Scientist: The target is the WGR domain of the uncharacterized Escherichia coli protein YfeS: MKKRFIYHDEKSNKFWWIDYEGDSLAVNYGKVGSIGKFQTKEFDNEEQCLKEASKLIAAKMKKGYQEDPKFNFMDRYY

The starting minibinder is: VSDRRFYLYDAQDLGGIRRLNRRQFRRALRLARRALRRNGRPPWPPYREDEDADFAPDSGYYRFEFDGRTFYLAGSEARRDELDAALDA

All structures and binding outcomes here are computed, not measured.

After S59→T, in the binder's second strand, does predicted binding go down?

Colleague: No, it stays level. Threonine adds a methyl group, but neither version has a reliable placement on the target. S59 stays.

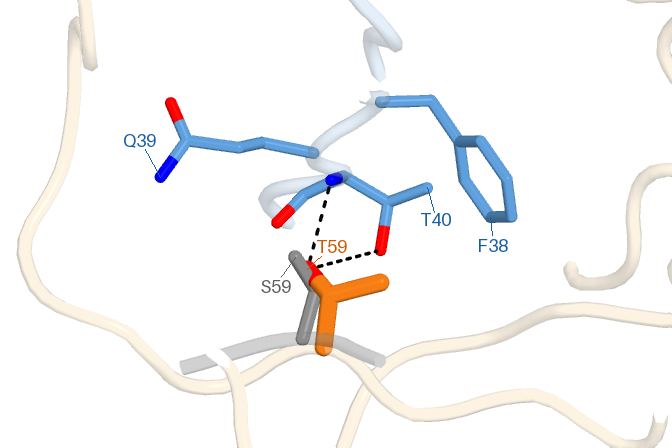
Binder edit S59→T, with the old side chain gray, the new one orange, and target residues F38, Q39 and T40 blue. These views use one predicted model apiece and draw its polar contacts as dashes; the text follows the consensus of the predictions, so the two can differ.

Scientist: True or false: S59→Y would cost some binding.

Colleague: False; predicted binding is retained. An aromatic ring here also leaves the placement uncertain, and the parent sequence is unchanged.

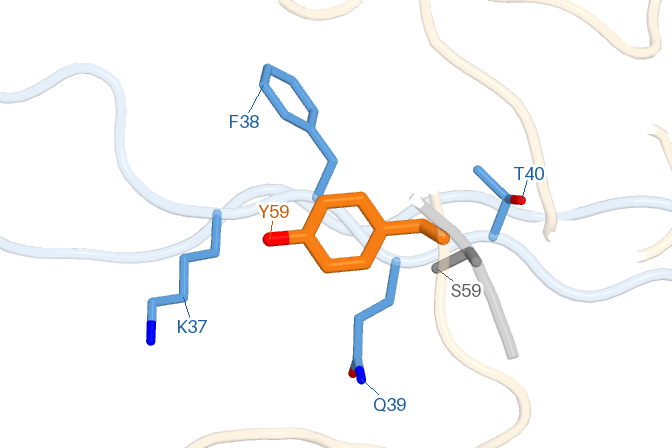
S59→Y, with target K37, F38, Q39 and T40.

Scientist: Is Y72→F, in the third strand, expected to enhance or reduce affinity?

Colleague: It is expected to enhance it slightly, and it enters the parent sequence. The binder now has a defined placement, with its F72 against target I35. Losing the hydroxyl may suit that hydrophobic neighbour.

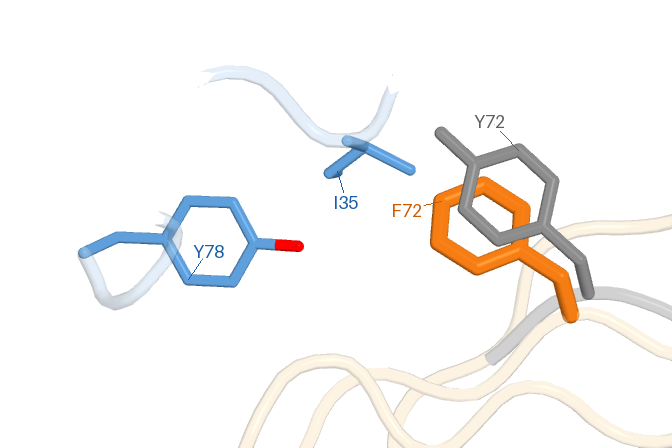
Y72→F, with target I35 and Y78.

Scientist: Do the loop edits G16→R/P45→E leave binding intact?

Colleague: Yes, essentially untouched in the prediction. Binder G16 only grazes target W17, whereas arginine lies against target M74, D75 and Y77 and hydrogen-bonds to M74's backbone. Position 45 makes no lasting contact either way. Losses elsewhere, including binder R4's salt bridge to target E21, may offset the gains. Neither edit is kept.

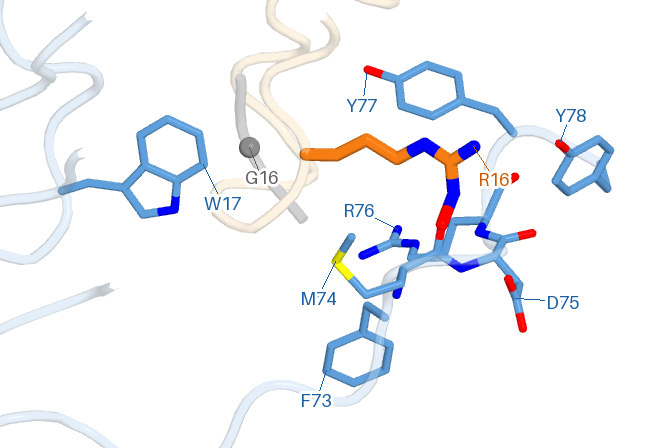
G16→R, with target W17, M74, D75 and Y77.

Scientist: Is the first-strand variant Y7→F/Y9→F a stronger binder than the parent sequence?

Colleague: No, it is predicted to be equivalent. Both tyrosines touch target F38, and binder Y7 hydrogen-bonds to target S24. Without their hydroxyls the placement becomes uncertain, so contacts cannot explain the tie. The tyrosines stay.

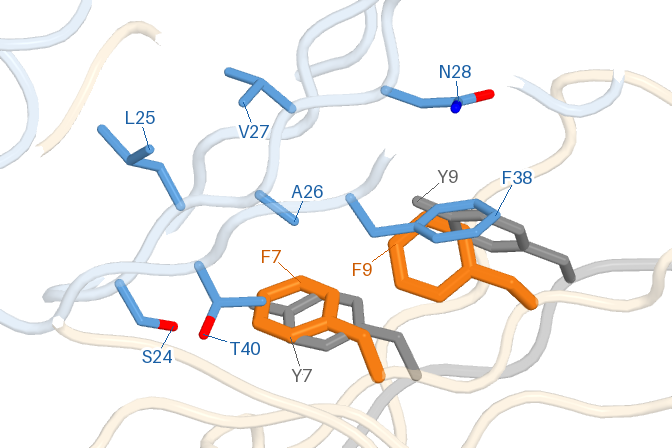
Y7→F/Y9→F, with target S24, A26, N28 and F38.

Scientist: Is V1→M/A56→P, both in loops, an improvement?

Colleague: No, it is modelled as on par and is set aside. Binder V1 has no stable contact and A56 only brushes target Q39, so there may be little to lose, though the variant cannot be placed reliably.

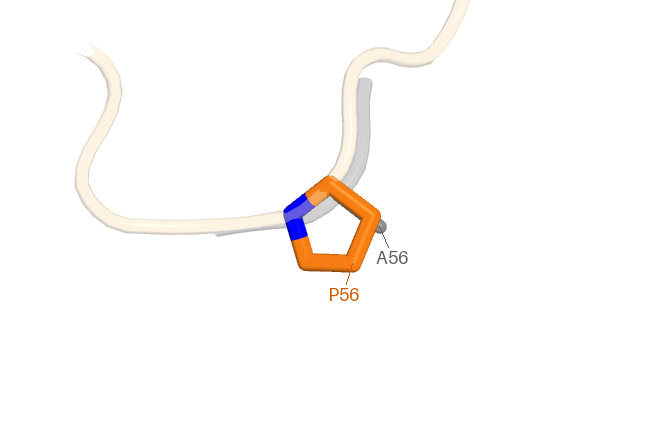
A56→P, with no target residue near enough to draw.

Scientist: After I17→T/G60→F, does binding go down?

Colleague: Yes, predicted binding falls, so both are dropped. Binder loop residue I17 rests on target N28 and makes a backbone hydrogen bond to target K2, while G60, in the second strand, has no regular partner. The variant's placement is uncertain, and neither edit can be singled out.

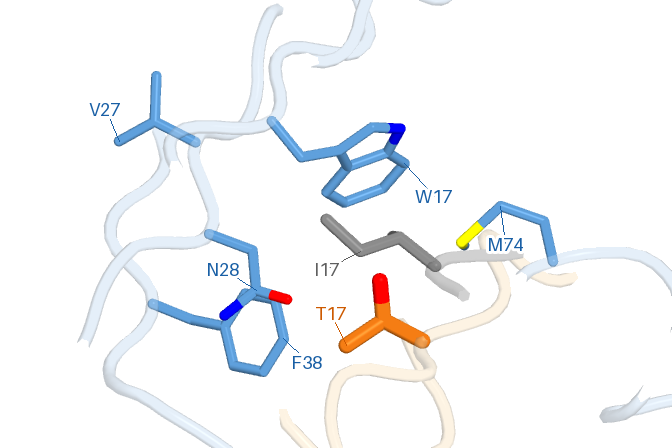
I17→T, with target W17, N28 and F38.

Scientist: Does Y7→W/Y9→L/I17→P/Q24→R leave binding intact?

Colleague: Yes, and it improves predicted binding, so all four join the parent sequence. Tryptophan keeps tyrosine's contacts with target S24, A26 and F38 and also reaches D19, L25 and T40. Binder L9 keeps target F38 but gives up N28, while P17 touches both. Position 24, in the first helix, stays out of contact. The broader ring plausibly covers the target's sheet better, but its effect is not isolated.

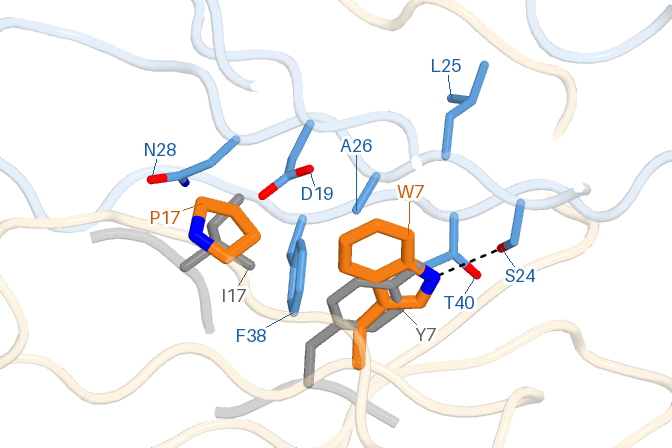
Y7→W/I17→P, with target D19, S24, L25, A26, N28, F38 and T40.

Scientist: Is the S59→T/A74→F variant a stronger binder than that parent sequence?

Colleague: Yes, it is predicted to be far stronger, and both edits carry forward. In the binder's third strand, A74 reaches only target F38, whereas phenylalanine spans A26, F38 and T40, perhaps filling space above the small A26. Binder T59 keeps serine's hydrogen bond to the target's T40 backbone and now leans on Q39. S59→T alone makes no difference in the starting design, which points toward F74, but the background differs and the binder also shifts.

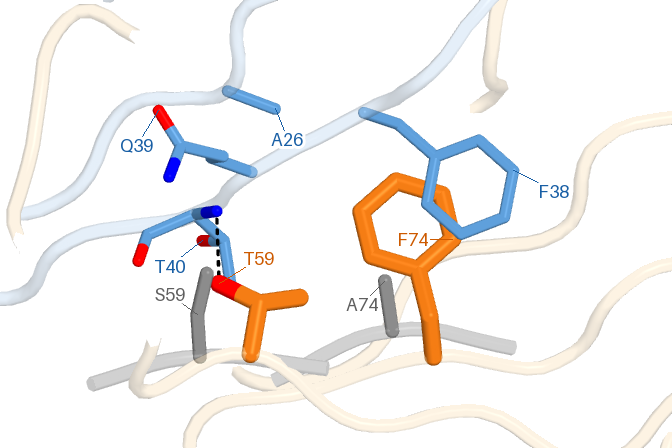
S59→T/A74→F, with target A26, F38, Q39 and T40.

Scientist: Is the loop variant G16→R/R18→E/Y47→P/A53→P an improvement?

Colleague: No, the prediction is a large step backward, and it is discarded. Reversing binder R18's charge removes its salt bridge to target D75. The new R16 pairs with D75 instead, but sits near the target's positive R4. The prolines lose Y47's contact with target F38 and A53's faint ones with target Y29 and Q39. The binder shifts too, and any of these changes could contribute.

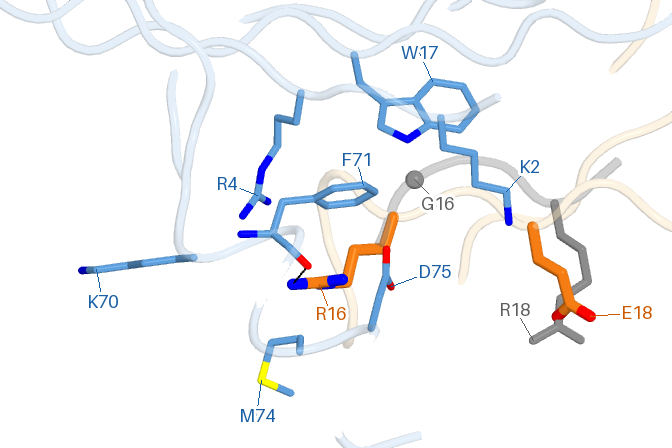
G16→R/R18→E, with target K2, R4, F71, M74 and D75.

Scientist: After P17→I/F55→L/A56→S/F74→A, does binding go down?

Colleague: Yes, predicted binding drops sharply, and nothing is kept. At binder position 74, alanine loses target A26 and T40. At loop position 55, leucine loses target V27, E52 and L56, though it gains T40. Binder I17 adds target F38, and S56 remains peripheral. Removing two aromatic rings is the likeliest cause.

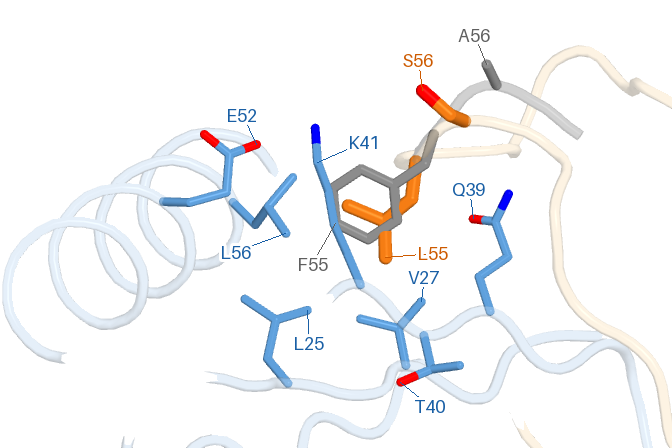
F55→L/A56→S, with target L25, V27, Q39, K41, E52 and L56.

Scientist: True or false: F55→L/Y61→H would cost some binding.

Colleague: True, the prediction is weaker, so the parent sequence stands. Binder F55 reaches L25 and V27 on the target's sheet and E52 and L56 on its helix. Leucine loses these while keeping the backbone hydrogen bond to target Q39. In the second strand, H61 touches target F38 as tyrosine does. That suggests leucine is too small, although histidine may share the cost.

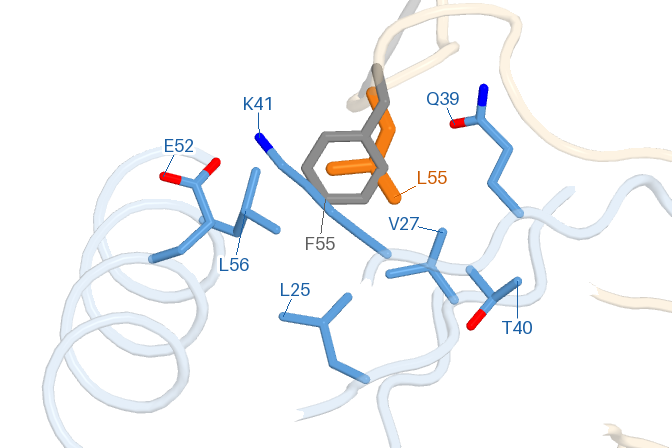
F55→L, with target L25, V27, Q39, E52 and L56.

Scientist: Is W7→Y/D13→N/R24→Q/F74→A expected to enhance or reduce affinity?

Colleague: It is expected to reduce it greatly, and is not adopted. Binder position 7 loses target D19, L25 and T40, and position 74 again loses A26 and T40. Loop residue N13 gains hydrogen bonds to target N28 and S34, and Q24 to target D75 and Y78. These apparently cannot replace the large rings' coverage of the sheet.

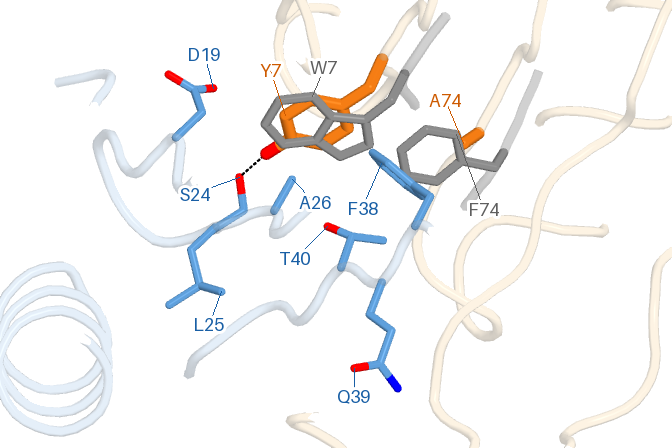
W7→Y/F74→A, with target D19, L25, A26, F38 and T40.

Scientist: Does R5→K/P17→R/R24→Y/P57→S leave binding intact?

Colleague: No, it severely impairs modelled binding, and all four are dropped. Binder loop residue R5 forms salt bridges with target D23 and E42, while lysine keeps only the D23 bridge. R17 retains proline's neighbours, target W17 and N28, but brings positive charge near target R4. These charge effects may outweigh Y24's new contacts with target Y77 and Y78, and S57's hydrogen bond to the target's T40 backbone.

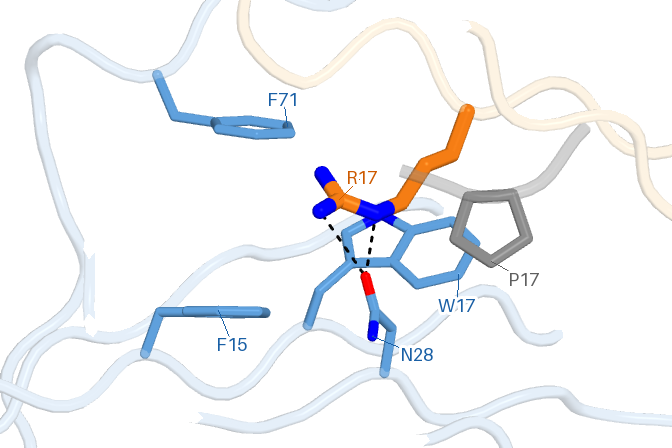
P17→R, with target F15, W17, N28 and F71.

Scientist: Is the R27→K variant, in the first helix, a stronger binder?

Colleague: No, it is computed to be equivalent, so R27 stays. Arginine has no lasting contact, while lysine touches target Y78 and hydrogen-bonds to its backbone. That contact at the chain's end seems to add little.

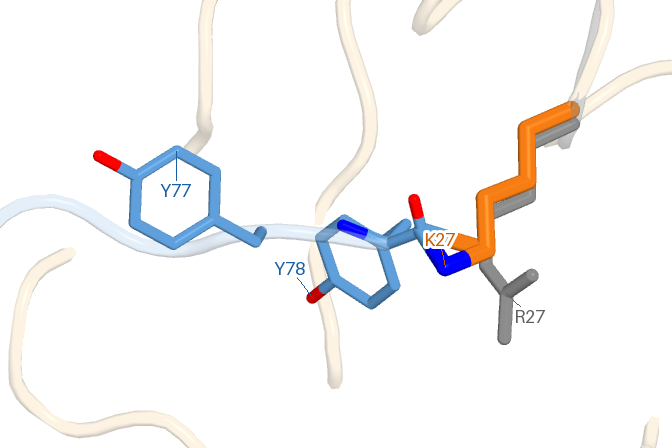
R27→K, with target Y77 and Y78.

Scientist: Is the loop edit D50→W an improvement?

Colleague: No, it is a predicted step backward, and D50 stays. Aspartate hydrogen-bonds to target Y29 and forms a salt bridge with K37. Tryptophan trades both for packing against target K37, F38 and Q39, which suggests that polar pairing matters more than bulk here.

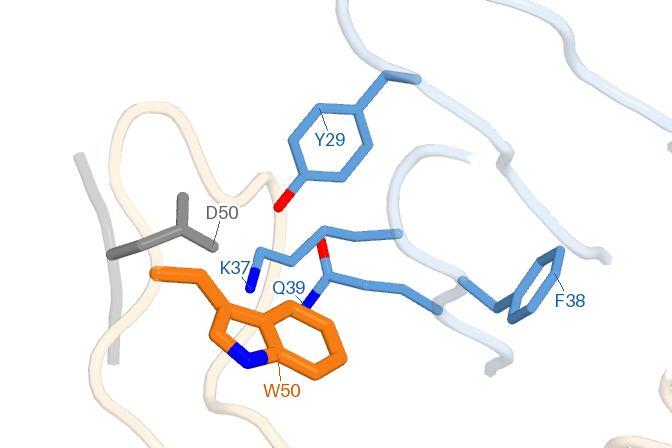
D50→W, with target Y29, K37, F38 and Q39.

Scientist: Which design is best overall?

Colleague: The one carrying Y7→W/Y9→L/I17→P/Q24→R/S59→T/Y72→F/A74→F, which has a confidently modelled interface and is predicted to bind far better than the start: VSDRRFWLLDAQDLGGPRRLNRRRFRRALRLARRALRRNGRPPWPPYREDEDADFAPDTGYYRFEFDGRTFFLFGSEARRDELDAALDA

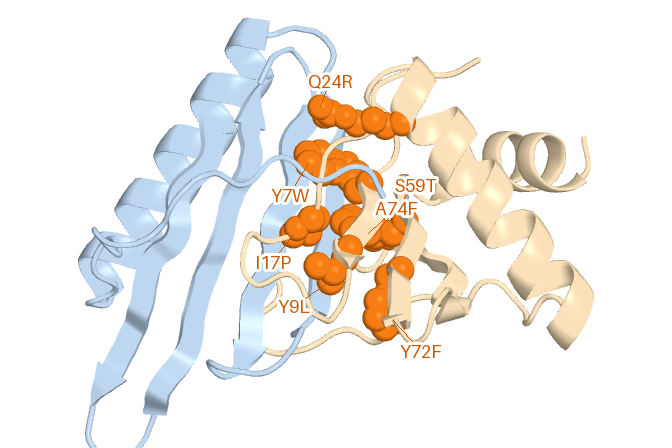
The final complex, with the target pale blue, the binder pale orange, and side chains that differ from the start as orange spheres.

Scientist: What does this target want from a binder?

Colleague: The predictions favor large aromatics on its sheet: binder W7 and F74 over target A26 and T40, and binder F55 between sheet and helix. Binder L9, Y47, Y61 and F72 gather around target F38, and P17 rests on target W17 and N28. Around these, they favor complementary charges: binder D50 with target K37, R5 with target D23 and E42, and R18 with target D75.

They disfavor smaller side chains at binder positions 7, 55 and 74, trading salt bridges for bulk, and positive charge near target R4. Most of this is inferred from combined edits; only the preferences for F72 over tyrosine and D50 over tryptophan rest on single ones.